Nanobody design against a plasmid maintenance system killer protein

A glutamate on one helix stood out at this site, an acidic side chain among leucines and phenylalanines. The target was the plasmid maintenance system killer protein of Terriglobus roseus, and the binder was a 116-residue nanobody. All structures and binding effects were predicted by computation, and none was measured.

Target sequence: MTWARLAINCAAAEQVNLSLTRVALHATVEGVIGSFRHAGLEKFFKSGSKAGIQPAHASRLELQLGVLNAAEGPEDMAVPGWKLHALQGKLRGHYAVSVNGNWRMVFAFDGTDAILVDYSDYH

Starting binder: EVQLVESGGGLVQAGGSLRLFCAASGFIISSDPIAWLRQAPGKRREWVALIETDGTTSYADSVKDRFTISRDNAKNTVSLQMNSLKPEDTAIYFCARIRDFRIDLWGQGTQVTVSS

Predicted structure:
């Protein structure tokens, strides 16, 4: 049911396309981004404001947040080249994908919802 | 009307080639990242290839060096050239647009069947 959850995010524009998908349509099951740890990233997601992020990362973050907003679990973030991996130690239960250089987007899941979404420079 | 329409699917023998097309209507296809995904019966939908607005391309390991995603701005299309096809490439192939922090547009899908 991985892609049926997109109906809520697509319902304003494209519910018909999701309803015709034989393999994956489930219009009422939708993952969303439920919470952020990073206030600047949350502002970017909710308003498009780049004030709290590096502007050079904006296109990549928009893409990654778009995929995360559709994800039902961490495996849906296994986009080629993003280097999805599980974190350890204090961030056990979290995952990261590469934004650019040393920067990562970090997240966990509560059921099908992404939570505690963060954006930080790895050192 | 804003839509993506896939075409070019069909039946092909292992080792053969096929080219899929994703045609955009109602928007300029180079304005947004476009992805190809696929789903085989009984399996999860998986990412196959991605082309970003700056032209950066990425591929799943299972298709790397066999598949090529490209964009033709004059025709307002994204295509997926699939070479050296294997039976495990059999799936429904979808193109998708990522815009405004979501996957907001999907095509209907096109069936690719690779026979041994």
């Amino acid at each position: 049911m991985t892609w049926a959850r997109l109906a809520i995010n697509c319902a304003a524009a494209e519910q018909v396309n999701l309803s015709l998908t034989r393999v994956a349509l489930h219009a009422t099951v939708e993952g969303v981004i439920g919470s952020f740890r990073h206030a600047g990233l949350e502002k970017f997601f909710k308003s498009g404001s780049k004030a709290g992020i590096q502007p050079a990362h904006a296109s990549r973050l928009e893409l990654q947040l778009g995929v995360l907003n559709a994800a039902e679990g961490p495996e849906d973030m296994a986009v080629p080249g993003w280097k999805l991996h599980a974190l350890q130690g204090k961030l056990r239960g979290h995952y990261a994908v590469s934004v650019n250089g040393n920067w990562r987007m970090v997240f966990a899941f509560d059921g099908t919802d992404a939570i505690l979404v963060d954006y930080s420079d790895y050192h | 009307e804003v839509q993506l329409v896939e075409s070019g699917g069909g039946l092909v023998q292992a080792g053969g080639s096929l080219r899929l097309f994703c045609a955009a209507s109602g928007f300029i296809i180079s304005s947004d990242p476009i992805a190809w995904l696929r789903q085989a019966p009984g399996k999860r939908r998986e990412w196959v290839a991605l082309i970003e607005t700056d032209g950066t391309t990425s591929y799943a390991d299972s298709v790397k060096d066999r598949f090529t995603i490209s964009r033709d701005n004059a025709k307002n299309t994204v295509s997926l050239q699939m070479n050296s096809l294997k039976p495990e490439d059999t799936a429904i192939y979808f193109c998708a647009r990522i815009r405004d922090f979501r996957i907001d547009l999907w095509g209907q899908g096109t069936q690719v069947t690779v026979s041994s």

Residues are numbered sequentially along each chain, without an antibody numbering scheme. That glutamate, target E62, belonged to a helical stretch running from about S59 to A70, flanked by F44 and F45 and by a loop from A78 to W82. The binder's CDR3 lay along the helix, its CDR2 approached R60, L63 and the loop, and its framework reached E75, D76 and V79. Each variant was a single replacement in the running best, initially the starting binder.

The first variant was S58Y in CDR2, where the serine only grazed target P80. Modeled in the complex, the replacement appeared to impair binding. The tyrosine hydrogen-bonded to target R60 and lay against V79, P80 and W82, but the binder shifted. Making room for the ring may have cost more than those contacts returned.

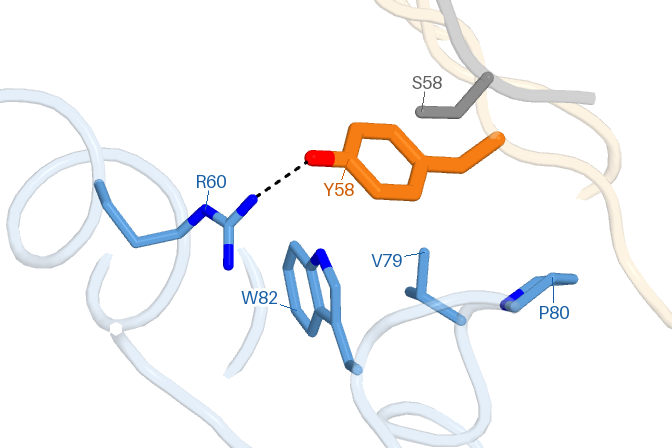
S58Y beside target R60, V79, P80 and W82, with the old side chain in gray, the new one in orange and target residues in blue. Throughout, dashed lines are the polar contacts of just the one model drawn; a bond that most other predictions lack is treated as absent in the text.

D100G changed a CDR3 aspartate that hydrogen-bonded through its backbone to target E62 while holding a like charge near it. This variant was predicted to engage the target less tightly than the running best. Glycine kept the bond and removed the charge, but the binder moved and its I103 left target A70. Added loop flexibility may have outweighed any relief from repulsion.

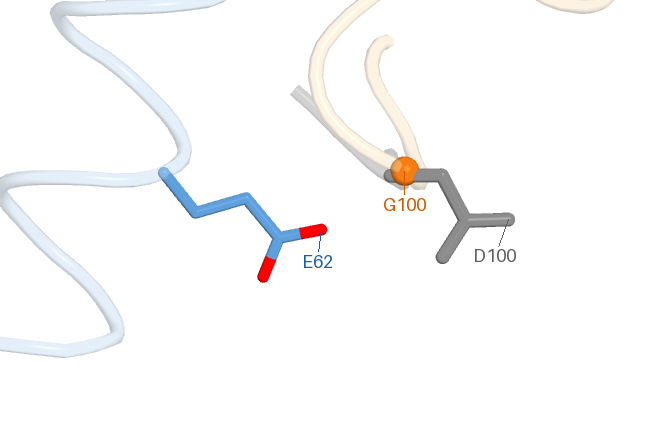
D100G with target E62.

F101L altered the next CDR3 residue, which nestled against target F44, F45, E62 and L65 and made a backbone hydrogen bond to N69. The modeled complex weakened greatly. No reliable binding arrangement emerged, so the leucine's contacts were unknown. A smaller, nonaromatic side chain plausibly could not fill that pocket.

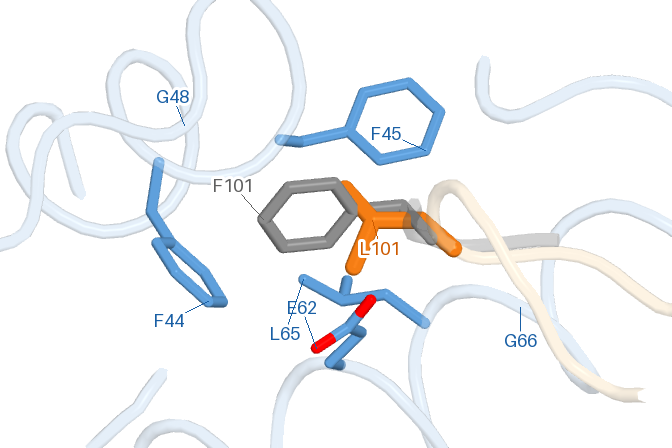
F101L among target F44, F45, G48, E62, L65 and G66.

Y59R replaced a CDR2 tyrosine that only brushed target P80. Against the running best, it likely won on binding, and it was carried forward. The arginine was just as marginal a contact, so although the binder repositioned, no direct interaction explained the gain.

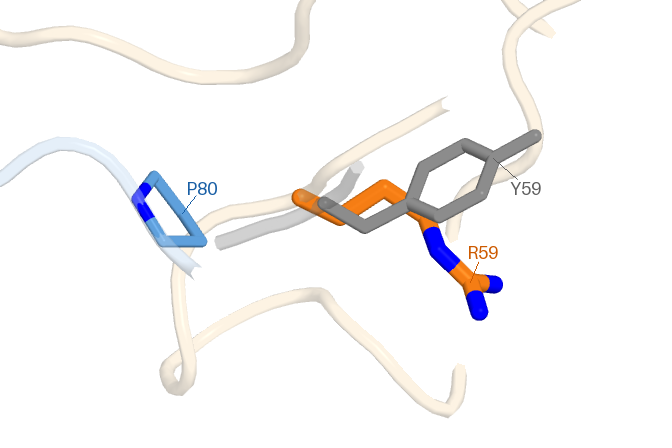
Y59R near target P80.

Next came S58I, at a serine that now rested on target P80 and hydrogen-bonded to its backbone. The variant was a much weaker predicted hit than the running best. Isoleucine touched V79 and P80 but had no hydroxyl to offer, and the binder moved. Its branched bulk probably fitted poorly so close to the loop.

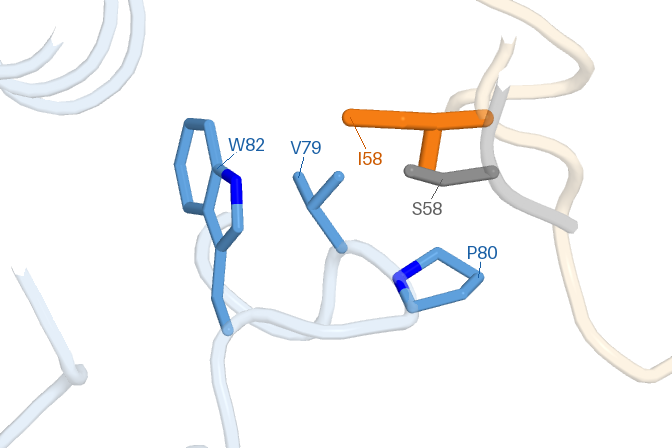
S58I beside target V79, P80 and W82.

F101R put a charged side chain in place of the ring held by target F44, F45, E62 and L65. In the model it appeared to impair binding severely. Arginine reached the same residues and hydrogen-bonded to the backbone of F44 and F45, but the bond to N69 disappeared, as did the one from binder S58 to target P80. Despite the nearby E62, the pocket seemed to prefer a nonpolar ring.

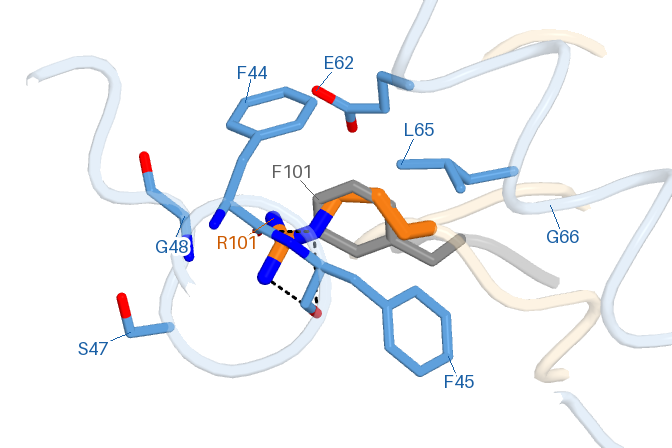
F101R among target F44, F45, S47, G48, E62, L65 and G66.

L50T shortened a CDR2 leucine that leaned on target L63. The resulting binder was expected to hold the target far less tightly than the running best. Threonine scarcely reached L63, the binder shifted, and its I103 lost target A70. The shorter, more polar residue probably left a hydrophobic patch poorly covered.

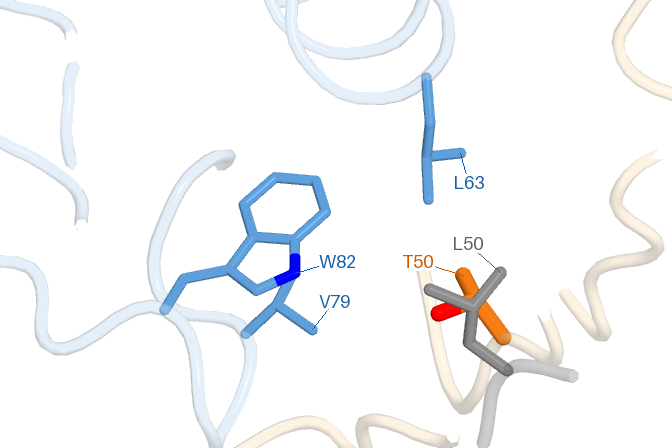
L50T with target L63, V79 and W82.

T53Q changed a CDR2 threonine with no consistent target contact. With this replacement the predicted complex strengthened, and the variant became the running best. Glutamine had no stable partner either, but the binder settled differently, bringing its framework R44 against target E75 and its W47 against target P80. The benefit may therefore have been indirect.

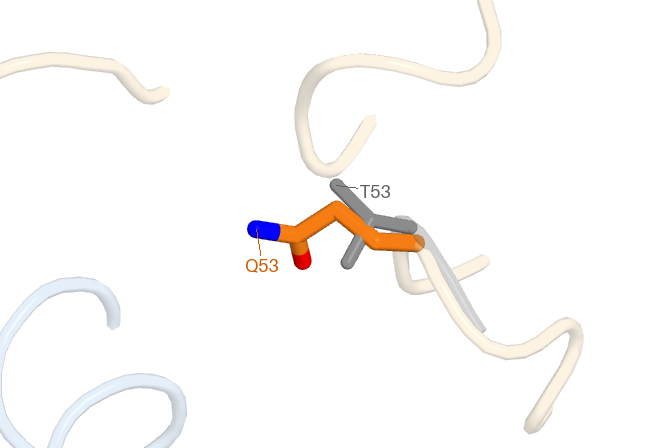
T53Q, with no target residue close enough to be drawn.

R102Y replaced a CDR3 arginine that skimmed target G66 and N69. Against the running best, it likely lost on binding. Tyrosine made firmer contact with N69, but the binder moved and its R44 no longer lay snugly against target E75. The local gain may have been paid for elsewhere.

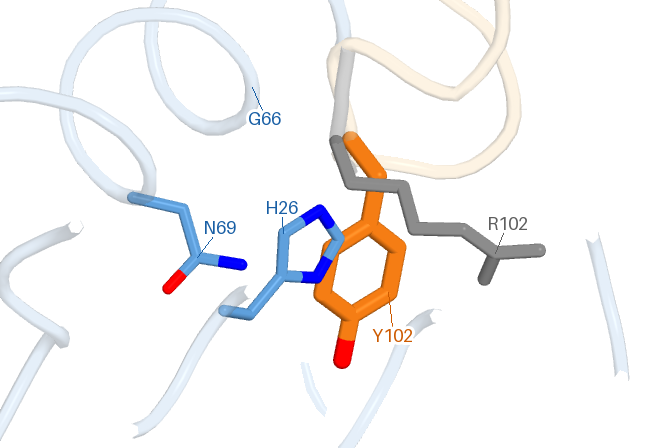
R102Y with target H26, G66 and N69, the old binder overlaid on the new pose.

S58K lengthened the serine resting against target P80. This variant was computed to be a much weaker hit. Lysine still touched P80, but the binder shifted and its W47 lost that proline. A long, charged side chain probably suited the largely nonpolar loop poorly.

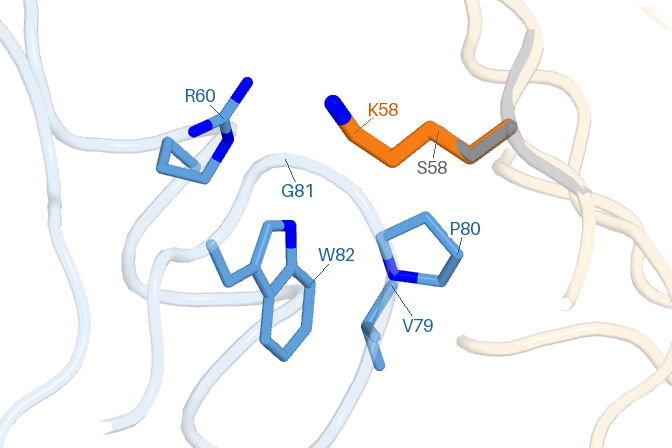
S58K with target R60, V79, P80, G81 and W82, the old binder overlaid on the new pose.

D100N swapped the aspartate that was backbone-bonded to target E62 for a neutral residue of similar shape. The replacement appeared to reduce modeled binding. The bond survived, and binder R44 gained a salt bridge to target E72, while binder W47 lost target P80. Since asparagine also fell short, glycine's flexibility could not be the whole explanation, and the carboxylate itself may have helped shape CDR3.

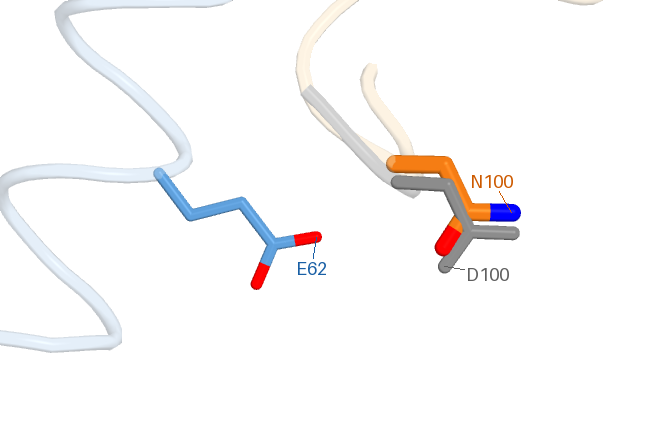
D100N with target E62, the old binder overlaid on the new pose.

R59Y restored the original tyrosine where arginine made only glancing contact with target P80. This binder was predicted to engage less tightly than the running best. The binder shifted and tyrosine again hardly met P80. The preference for arginine thus held with Q53 present, still unexplained by contacts.

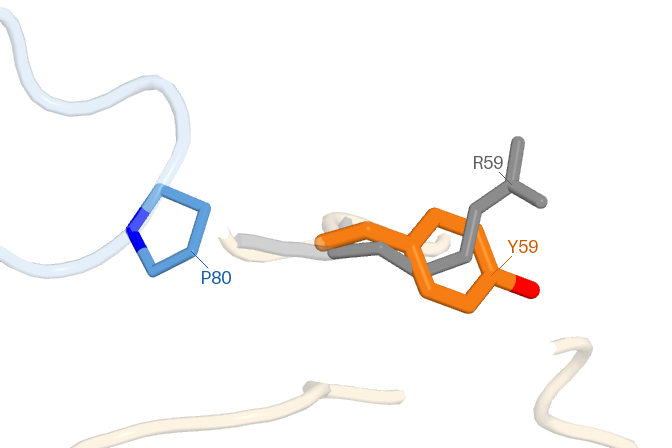
R59Y near target P80, the old binder overlaid on the new pose.

S58L placed a leucine where serine sat against target P80. The computed complex weakened sharply. Leucine met V79 and W82 instead, and binder W47 also lost P80, although binder L50 gained target L63 and binder F101 gained target G48. As with the other larger residues here, the binder shifted, suggesting that serine best preserved its seating on the loop.

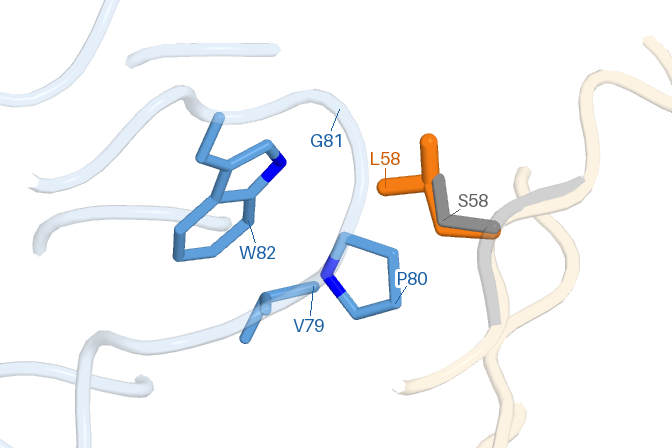
S58L with target V79, P80, G81 and W82, the old binder overlaid on the new pose.

F101R was then tried with Q53 present, again replacing the ring among target F44, F45, E62 and L65. It likely lost on binding by a wide margin. Arginine once more bonded to the backbone of F44 and F45 and gave up the bond to N69. Binder L50 gained target L63, but binder R44 and W47 lost their close fits with target E75 and P80. New hydrogen bonds again seemed a poor substitute for the ring.

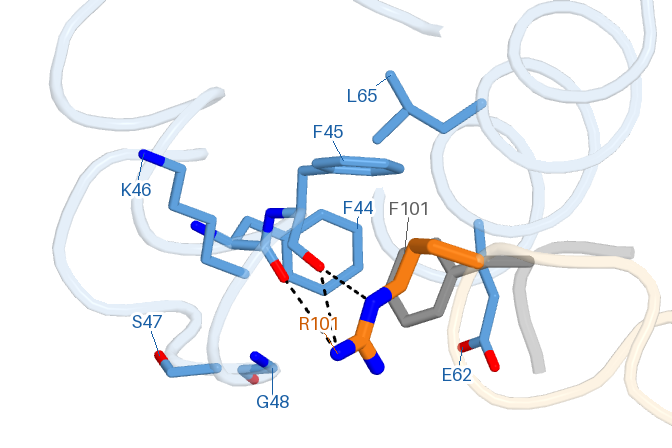
F101R among target F44, F45, K46, S47, G48, E62 and L65.

I98F enlarged a CDR3 isoleucine that lay against target L63. The variant was a weaker predicted hit than the running best. The ring touched both L63 and V67, and binder L50 gained L63 too. However, binder F101 lost its bond to target N69, I103 lost A70, and R44 loosened against E75. The extra bulk probably displaced CDR3 from the helix.

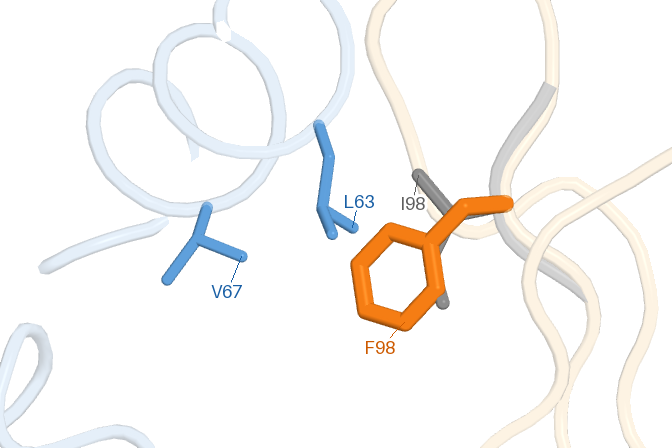
I98F with target L63 and V67, the old binder overlaid on the new pose.

F101W offered a larger aromatic to the pocket where phenylalanine met target F44, F45, E62 and L65. In the model it appeared to impair binding greatly. Tryptophan kept those contacts and the bond to N69, but binder D100 moved away from target E62 and lost its backbone bond. The pocket seemed to select for size as well as aromatic character.

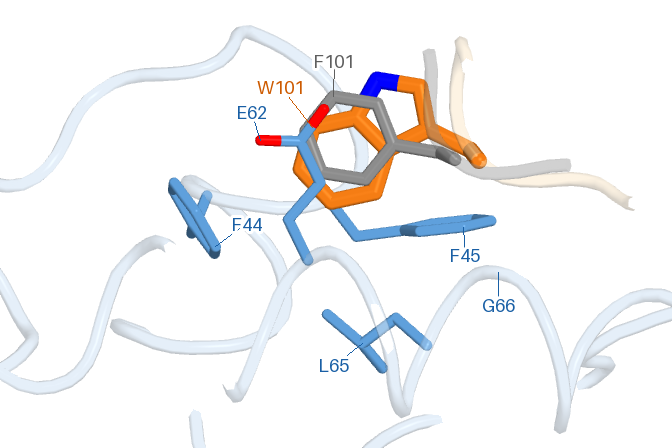
F101W with target F44, F45, E62, L65 and G66, the old binder overlaid on the new pose.

D100G was revisited with R59 and Q53 in place, removing the acidic side chain from the residue bonded to target E62. This binder was expected to engage far less tightly than the running best. The backbone bond persisted, while binder W47 lost target P80. That hardly explained so large a drop, though it fitted a role for aspartate in organizing the loop.

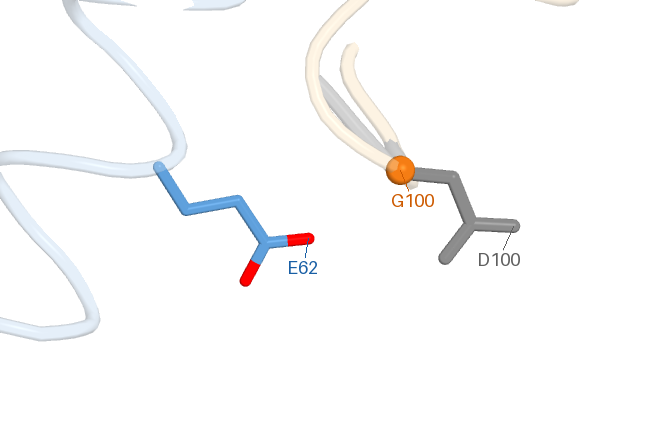
D100G beside target E62.

R99L replaced a CDR3 arginine that only just reached target E62. The predicted complex strengthened, and the replacement was kept. Leucine was no more involved with E62, but the binder shifted and its I98 gained target V67. The change may have let CDR3 sit more closely on the helix.

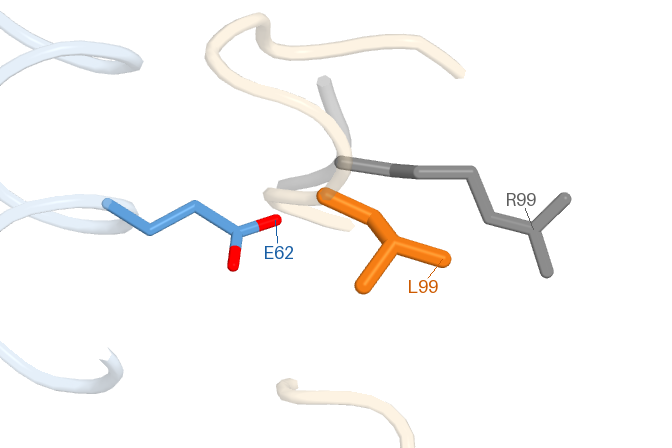
R99L near target E62, the old binder overlaid on the new pose.

The best design overall combined T53Q, Y59R and R99L. It was predicted to bind far better than the starting binder, with a confidently modeled interface in which binder Q53 now hydrogen-bonded to target S59 and binder L50 lay against target W82.

Final binder: EVQLVESGGGLVQAGGSLRLFCAASGFIISSDPIAWLRQAPGKRREWVALIEQDGTTSRADSVKDRFTISRDNAKNTVSLQMNSLKPEDTAIYFCARILDFRIDLWGQGTQVTVSS

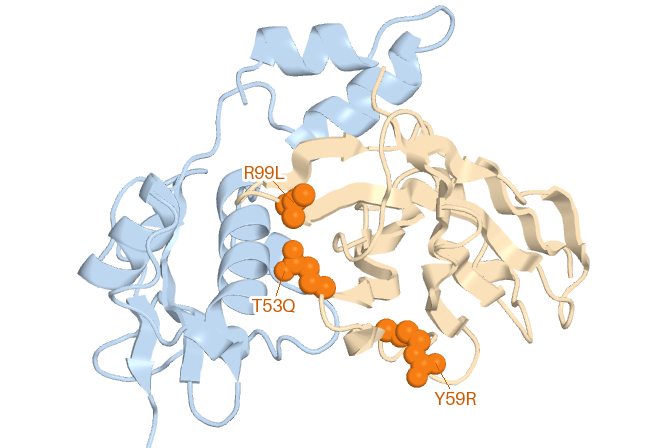
The whole final complex, with the target in pale blue, the binder in pale orange and side chains that differ from the start as orange spheres.

For this target, the predictions favored phenylalanine at binder position 101, filling the pocket of target F44, F45, E62 and L65, over smaller, larger or charged alternatives. They favored aliphatic residues at binder 50 and 98, beside target W82, L63 and V67, and a small serine at binder 58 against target P80. Aspartate was preferred at binder 100 despite its like charge with target E62, and arginine over tyrosine at binder 102. Other binder residues carried the interface but were never varied: R44 and E52 formed salt bridges with target E75/D76 and R60 respectively, W47 covered V67, V79 and P80, P33 met L63, and I103 met A70.

The predicted gains came at the margins, from glutamine at binder 53, arginine at 59 and leucine at 99. The models argued against adding bulk at 58 or 98, trimming 50, neutralizing 100, or accepting a new local contact that unseated the rest of the binder.